User: The target is the Xcc1710-like domain-containing protein from Acidithiobacillus.

Target sequence: MKLHLQRDAHRNVIHAYGPQGIVIHGENYGQGLLVGAEWLHSPWGPEHADALEFSHFDEVVTRRPDIVLLGTGKHLHFPLELLRALRAAGLAVEVMDTSAACRTYNILLAEDRMVIAALLPPLA

Starting binder: DELLEIMERAFGDSPEAEIFAEIILEAIDELIDEDLSEDEFVDEVYREVFRELVRRGLSPYFFLGGIPYEEEVKLVEFIRRRLRARQ

Backbone model:
Amino acid sequence: MKLHLQRDAHRNVIHAYGPQGIVIHGENYGQGLLVGAEWLHSPWGPEHADALEFSHFDEVVTRRPDIVLLGTGKHLHFPLELLRALRAAGLAVEVMDTSAACRTYNILLAEDRMVIAALLPPLA
Amino acid sequence: DELLEIMERAFGDSPEAEIFAEIILEAIDELIDEDLSEDEFVDEVYREVFRELVRRGLSPYFFLGGIPYEEEVKLVEFIRRRLRARQ
């Protein structure tokens, strides 16, 4: 699905997502990724949400974002114990499938929130 | 009503489904006369829905995260069809 936030040469706007991956600045990311306005890490995380661990979020904790979007892949997964641990560490976490997280990330970026999207591999 | 059916499949037969459908239609009506491409129109509708949910004290994350992919595809196509049909 193609997304259109105002293009910005300086910020990591998600341009598109689909079975092949997530497109940012013309580059396709087929593996999991962490993305913020001015930085990106890929590959990130396990292949599936049930293997997520707190240590996957060490950099997120260090960066102290206003909000974390956790994209759990094709389907929504609620890793309750992980979420409790992340919230105890001071993170505001919202959980959704990866497609919803991509759209939500662009909206938050456009509203000048300090957002990090932690995105498991997209729709396959 | 196609839009209400989409919202009911995502959120159940609930006040939230009706409220979300209303907010989406209001956002469409507000933006329909802008000179936007289909992709721009969809994005601007989503942004206006987000802002309106915040104004009403409702969670935009509940709305955005609660729509299954299959229903989101239908919602996006509904929004595109409304732009195409304005003439």
């Amino acid at each position: 699905m193609k997304l259109h936030l105002q293009r910005d040469a300086h910020r990591n706007v998600i341009h598109a997502y689909g079975p092949q991956g997530i497109v940012i600045h013309g580059e396709n990311y087929g593996q999991g990724l962490l993305v913020g306005a001015e930085w990106l890490h890929s590959p990130w995380g396990p292949e599936h949400a049930d293997a997520l661990e707190f240590s996957h979020f060490d950099e997120v904790v260090t960066r102290r974002p206003d909000i974390v979007l956790l994209g759990t892949g094709k389907h929504l997964h609620f890793p309750l114990e992980l979420l409790r641990a992340l919230r105890a560490a001071g993170l505001a976490v919202e959980v959704m499938d990866t497609s919803a997280a991509c759209r939500t990330y662009n909206i938050l970026l456009a509203e000048d929130r300090m957002v990090i999207a932690a995105l498991l591999p997209p729709l396959a | 009503d196609e839009l209400l059916e989409i919202m009911e499949r995502a959120f159940g037969d609930s006040p939230e489904a009706e409220i979300f459908a209303e907010i989406i239609l209001e956002a469409i009506d507000e933006l329909i006369d802008e000179d936007l491409s289909e992709d721009e129109f969809v994005d601007e509708v989503y942004r206006e829905v987000f802002r309106e949910l915040v104004r009403r004290g409702l969670s935009p994350y509940f709305f955005l995260g609660g729509i299954p992919y299959e229903e989101e595809v239908k919602l996006v196509e509904f929004i595109r069809r409304r732009l195409r049909a304005r003439q």

Reply: All structures and binding effects described here are computed predictions, not laboratory measurements.

User: The binder's Arg47, in helix 3, packs against target Ala110 and forms a salt bridge with Glu111. What does R47K do?

Reply: It is predicted to impair binding, so the starting sequence remains the parent. The variant has no reliable pose, leaving the cause uncertain. Lysine keeps the charge but may lack arginine's reach and hydrogen-bonding range.

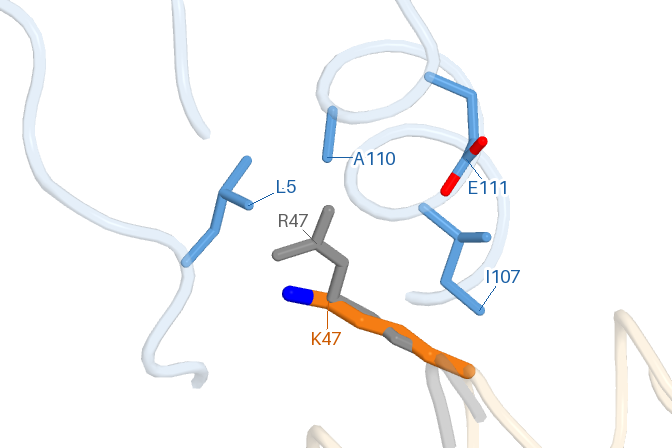
R47K near target Ala110 and Glu111, with the old side chain gray, the new one orange and target residues blue. These views use one predicted model apiece and draw its polar contacts as dashes; only those that persist from model to model count as bonds in the text.

User: What about V76A with I79F, in helix 5? Val76 rests on target Met1, while Ile79 has no lasting contact.

Reply: Predicted binding is about the same, and neither mutation is kept. Neither new residue holds a contact, suggesting that Val76 contributes little. Binder Leu64 gains a backbone hydrogen bond to target Arg103, while Tyr46 loses its packing there.

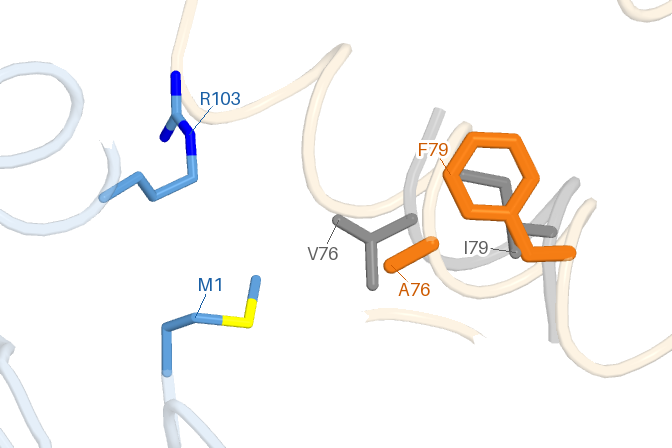
V76A and I79F, with target Met1 and Arg103.

User: Tyr46, in helix 3, lies against target Arg103 and Ile107. How does Y46F fare?

Reply: This variant is predicted to improve binding and becomes the parent sequence. Phe46 packs on Arg103, though no longer on Ile107, and binder Glu72 gains a hydrogen bond to target Tyr17. The ring probably suits arginine's hydrocarbon stretch without needing a hydroxyl.

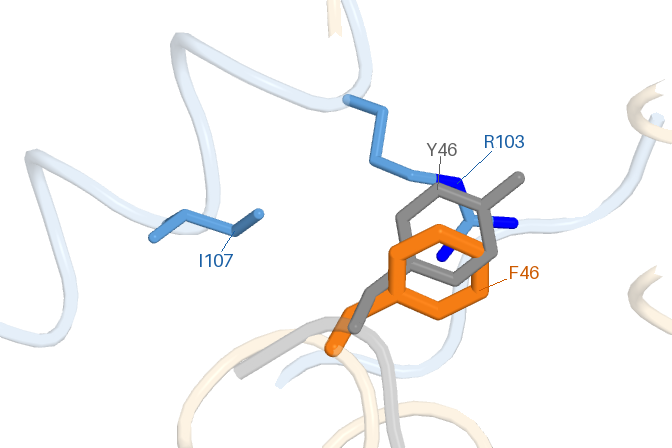
Y46F beside target Arg103 and Ile107.

User: One turn along, Phe50 contacts target Ile107 and Leu108. What happens with F50Y?

Reply: Binding is predicted to improve, and the mutation is carried forward. Tyr50 retains both contacts, packs against target Glu111 and hydrogen-bonds to Arg113. The likely advantage is that the ring still covers hydrophobic surface while the hydroxyl finds a polar partner.

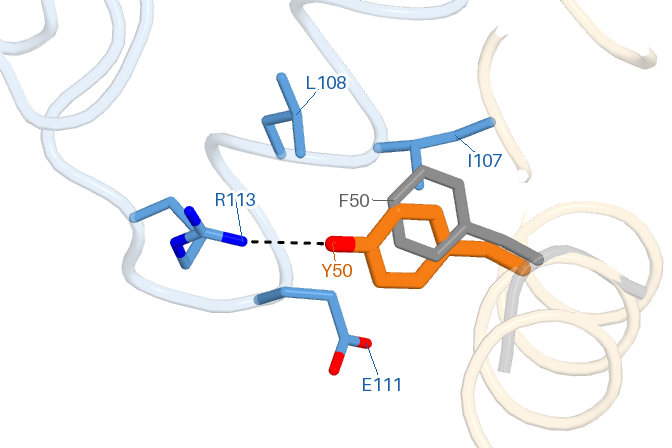
F50Y among target Ile107, Leu108, Glu111 and Arg113.

User: In helix 5, Tyr69 packs on target Tyr17 and Ser99. Glu72 hydrogen-bonds to Tyr17, and both packs against and forms a salt bridge with Arg103. What do Y69H and E72D do together?

Reply: The pair is predicted to improve binding, so both enter the parent sequence. His69 only grazes target Met1, Tyr17 and Ser99, and Asp72 keeps just the salt bridge. These sparser contacts don't explain the gain, and neither mutation can be credited alone.

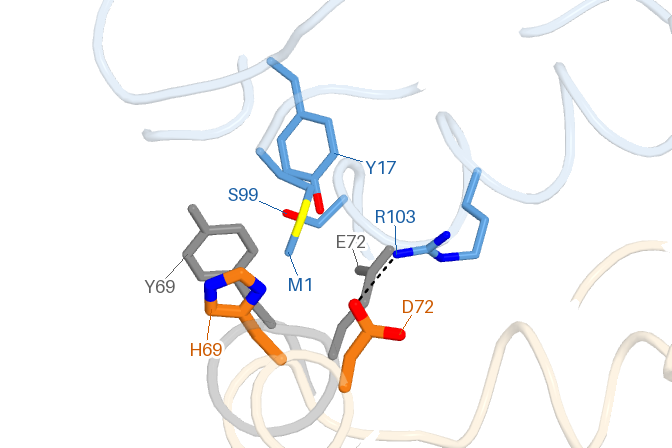
Y69H and E72D, with target Met1, Tyr17, Ser99 and Arg103.

User: Tyr61, in helix 4, sits against target Ile67, Glu94, Thr104 and Leu108. The binder's own Ile67, in a loop, has no stable contact. What of Y61F with I67L?

Reply: Together they are predicted to improve binding, and both are kept. Phe61 has the same partners, and Leu67 brushes target Ala100. Binder Phe46 regains Ile107, and His69 packs on and hydrogen-bonds to Tyr17, although Asp43 loses its bond to the backbone of target His4. Removing a hydroxyl may suit this largely hydrophobic patch, but the mutations' effects cannot be separated.

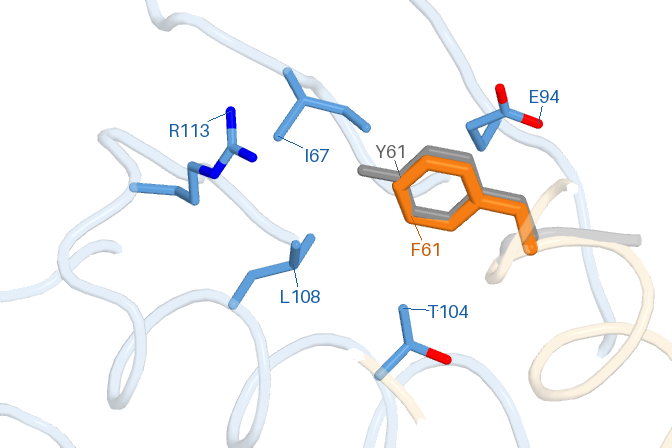
Y61F with target Ile67, Glu94, Thr104 and Leu108.

User: In helix 3, Asp43 hydrogen-bonds to target His4, while Arg51 packs on Glu111 and forms a salt bridge with it. What about D43S and R51H?

Reply: They are predicted to impair binding severely, so the parent sequence stands. Ser43 scarcely reaches target Leu3, and His51 makes only a hydrogen bond to Glu111. Binder Phe46 also loses Ile107, and Arg47 its hydrogen bond to the Ala110 backbone. Giving up charged side chains probably loosens the helix's hold, though either mutation could dominate.

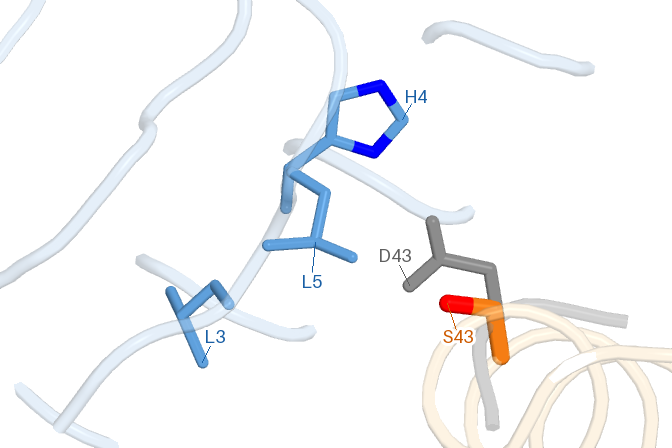
D43S near target Leu3, His4 and Leu5.

User: Lys74, in helix 5, makes no steady contact with the target. Does K74E matter?

Reply: It is predicted to impair binding and is dropped. Glu74 has no contact either, so the interface offers no explanation. The charge reversal might disturb the acidic binder's own electrostatics.

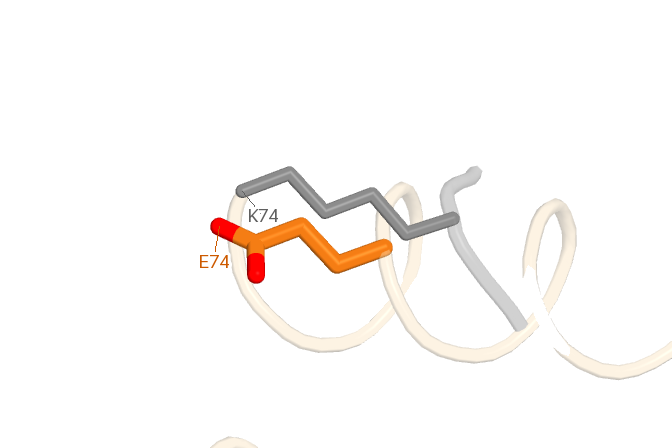
K74E, with no target residue close enough to draw.

User: Asp39, in helix 3, touches target Leu5, and Phe61 packs on target Ile67, Glu94, Thr104 and Leu108. How do D39Q and F61I fare?

Reply: The prediction is that they greatly impair binding, and neither is retained. No dependable pose emerges. Branched isoleucine may fail to cover the surface that a flat ring spans, but D39Q could also be responsible.

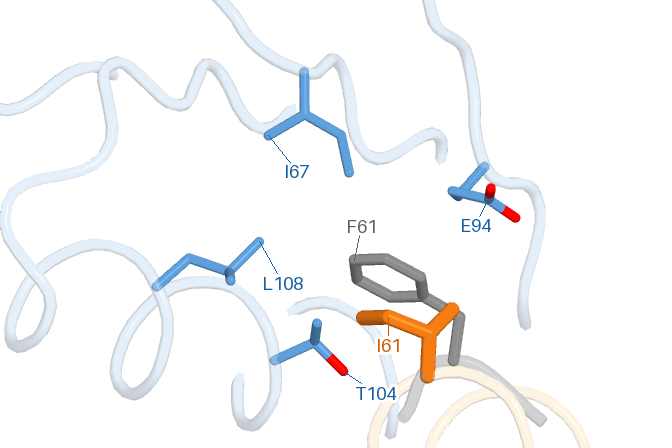
F61I with target Ile67, Glu94, Thr104 and Leu108.

User: Tyr50 packs on target Ile107, Leu108 and Glu111 and bonds to Arg113. Leu64, in helix 4, lies on Thr104 and Ile107. What do Y50M and L64D do?

Reply: This variant is predicted to impair binding sharply and is discarded. Its placement is too uncertain to assign contacts. Methionine lacks the ring and hydroxyl, and aspartate would put a charge against hydrophobic surface, so either could plausibly hurt.

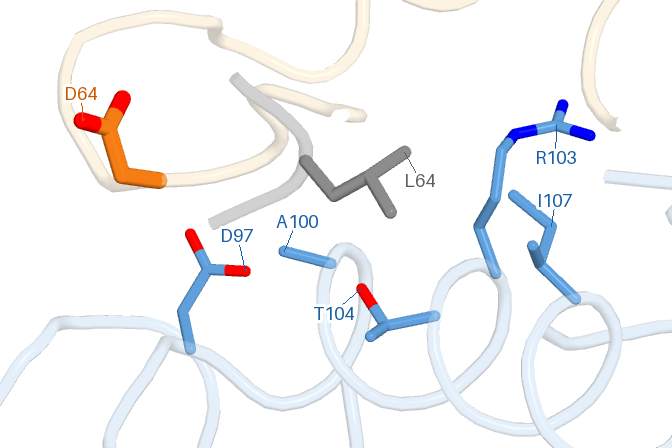
L64D laid onto the parent's pose, near target Ala100, Arg103, Thr104 and Ile107.

User: Glu44 is in helix 3 and has no persistent target contact. What about E44A?

Reply: Binding is predicted to stay about level, and the parent sequence is unchanged. Ala44 makes no contact either, so the glutamate seems dispensable.

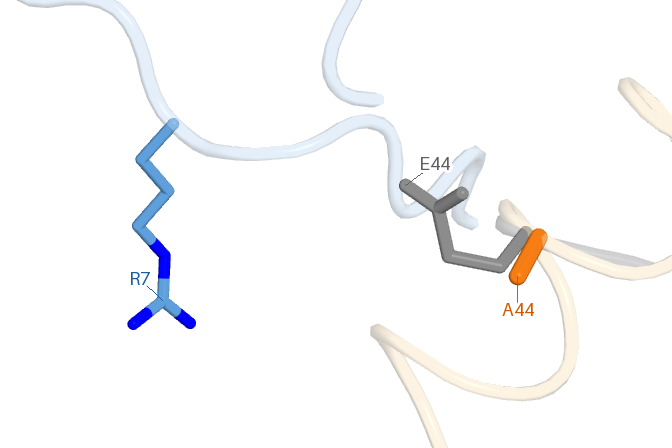
E44A with target Arg7.

User: Neither Glu8, in helix 1, nor Ile79 holds on to the target. What follows from E8R with I79L?

Reply: No real change in binding is predicted, and neither is adopted. Both new residues stay out of contact, which may be why this charge reversal is tolerated.

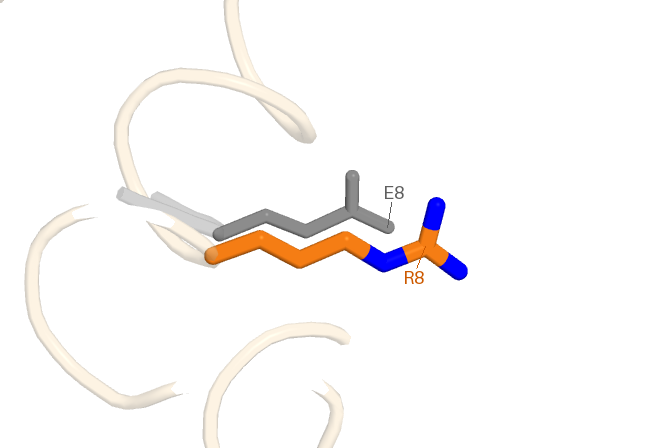
E8R, with no target residue within drawing range.

User: And E8R with L53M? Leu53, in helix 3, also lacks a steady target contact.

Reply: Predicted binding is again similar, so the parent sequence stays. Neither Arg8 nor Met53 engages the target.

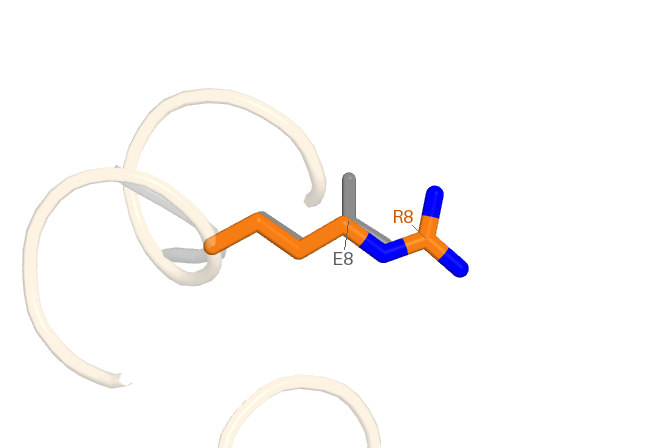
E8R, with no target residue near enough to show.

User: What does L53M do by itself?

Reply: It is predicted to leave binding essentially unchanged and is not kept. Met53 remains off the interface, and the result argues against the previous pair hiding opposing effects.

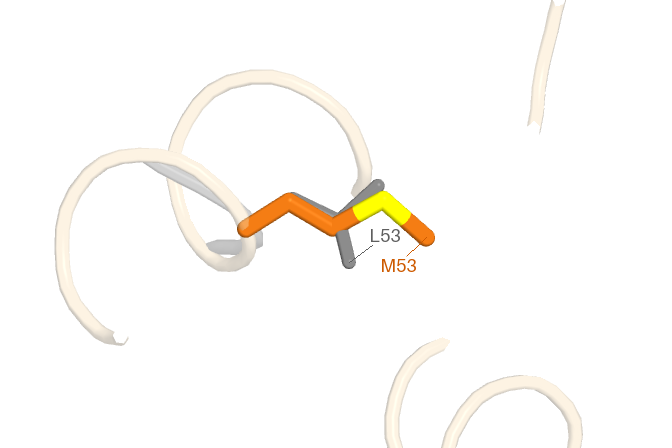
L53M, with no target residue close enough to draw.

User: Met7, in helix 1, has no regular target contact, like Glu44. How about M7L with E44A?

Reply: The predicted effect on binding is negligible, and the parent sequence remains. Neither new side chain finds a partner. Binder Asp39 picks up packing against target His4, apparently without benefit.

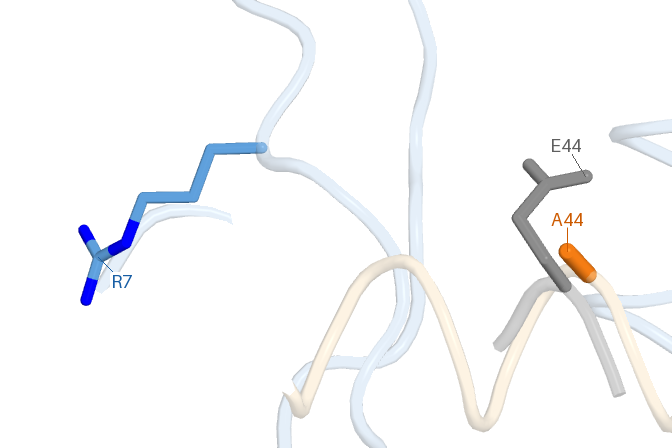
E44A shown with target Arg7.

User: Val73, in helix 5, packs against target Met1. What happens with V73A?

Reply: Binding is predicted to hold roughly steady, and valine stays. Ala73 only skims Met1, suggesting that close packing here matters little.

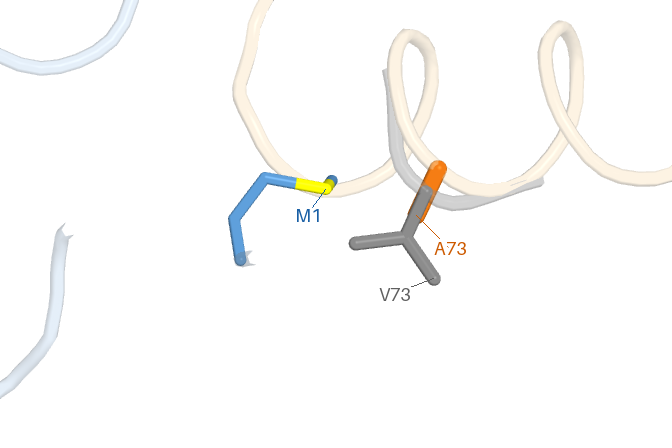
V73A beside target Met1.

User: Leu64 rests on target Thr104 and Ile107. What does L64F do?

Reply: It is predicted to impair binding and is left out. Phe64 keeps Ile107 but trades Thr104 for Arg103, while binder Asp43 gains packing on target Leu5, and Phe61 on target Leu69. The ring may be too bulky for leucine's place, shifting the fit.

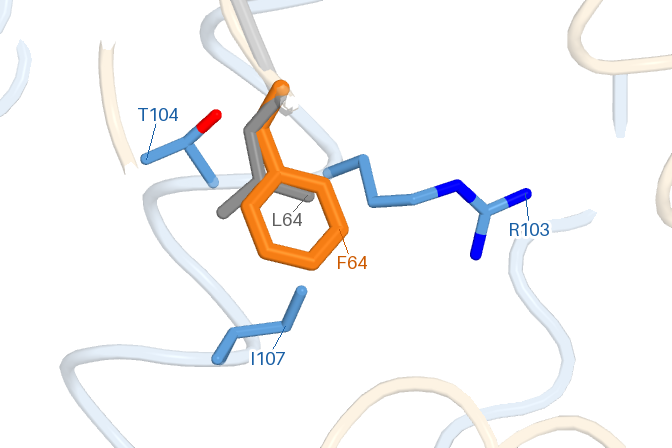
L64F with target Arg103, Thr104 and Ile107.

User: Which design is best overall?

Reply: The parent sequence carrying Y46F, F50Y, Y61F, I67L, Y69H and E72D. It is predicted to bind far better than the starting design, with a confidently modelled interface.

Final sequence: DELLEIMERAFGDSPEAEIFAEIILEAIDELIDEDLSEDEFVDEVFREVYRELVRRGLSPFFFLGGLPHEEDVKLVEFIRRRLRARQ

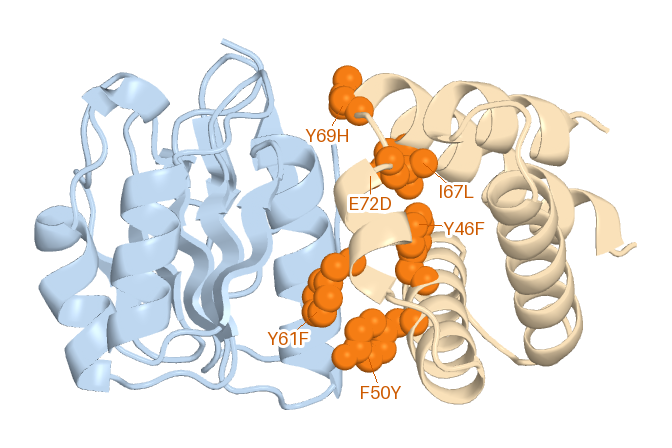
The final complex, with the target pale blue, the binder pale orange and side chains that differ from the start as orange spheres.

User: What does this target want from a binder?

Reply: The predictions favor hydrophobic cover of the target helix bearing Thr104, Ile107 and Leu108, supplied by binder Phe46, Tyr50, Phe61 and Leu64. Position 46 prefers a bare ring, whereas 50 prefers a hydroxyl that can reach target Arg113. Position 61 accommodates an aromatic ring, and 64 does best with leucine among the residues tried.

Around that core, they favor polar partners: binder Arg47 and Arg51 for target Glu111, an acid at 72 for Arg103, Asp43 for His4, and His69 for Tyr17. Apart from Arg47, these rest on contacts and paired mutations. Binder positions 7, 8, 44, 53, 73, 76 and 79 tolerate the substitutions tried.

The predictions argue against lysine at 47, phenylalanine at 64 and glutamate at 74. They disfavor D43S with R51H, D39Q with F61I, and Y50M with L64D most strongly, so the safer course is to preserve the core's rings, keep charge off its hydrophobic surface and retain the surrounding salt bridges.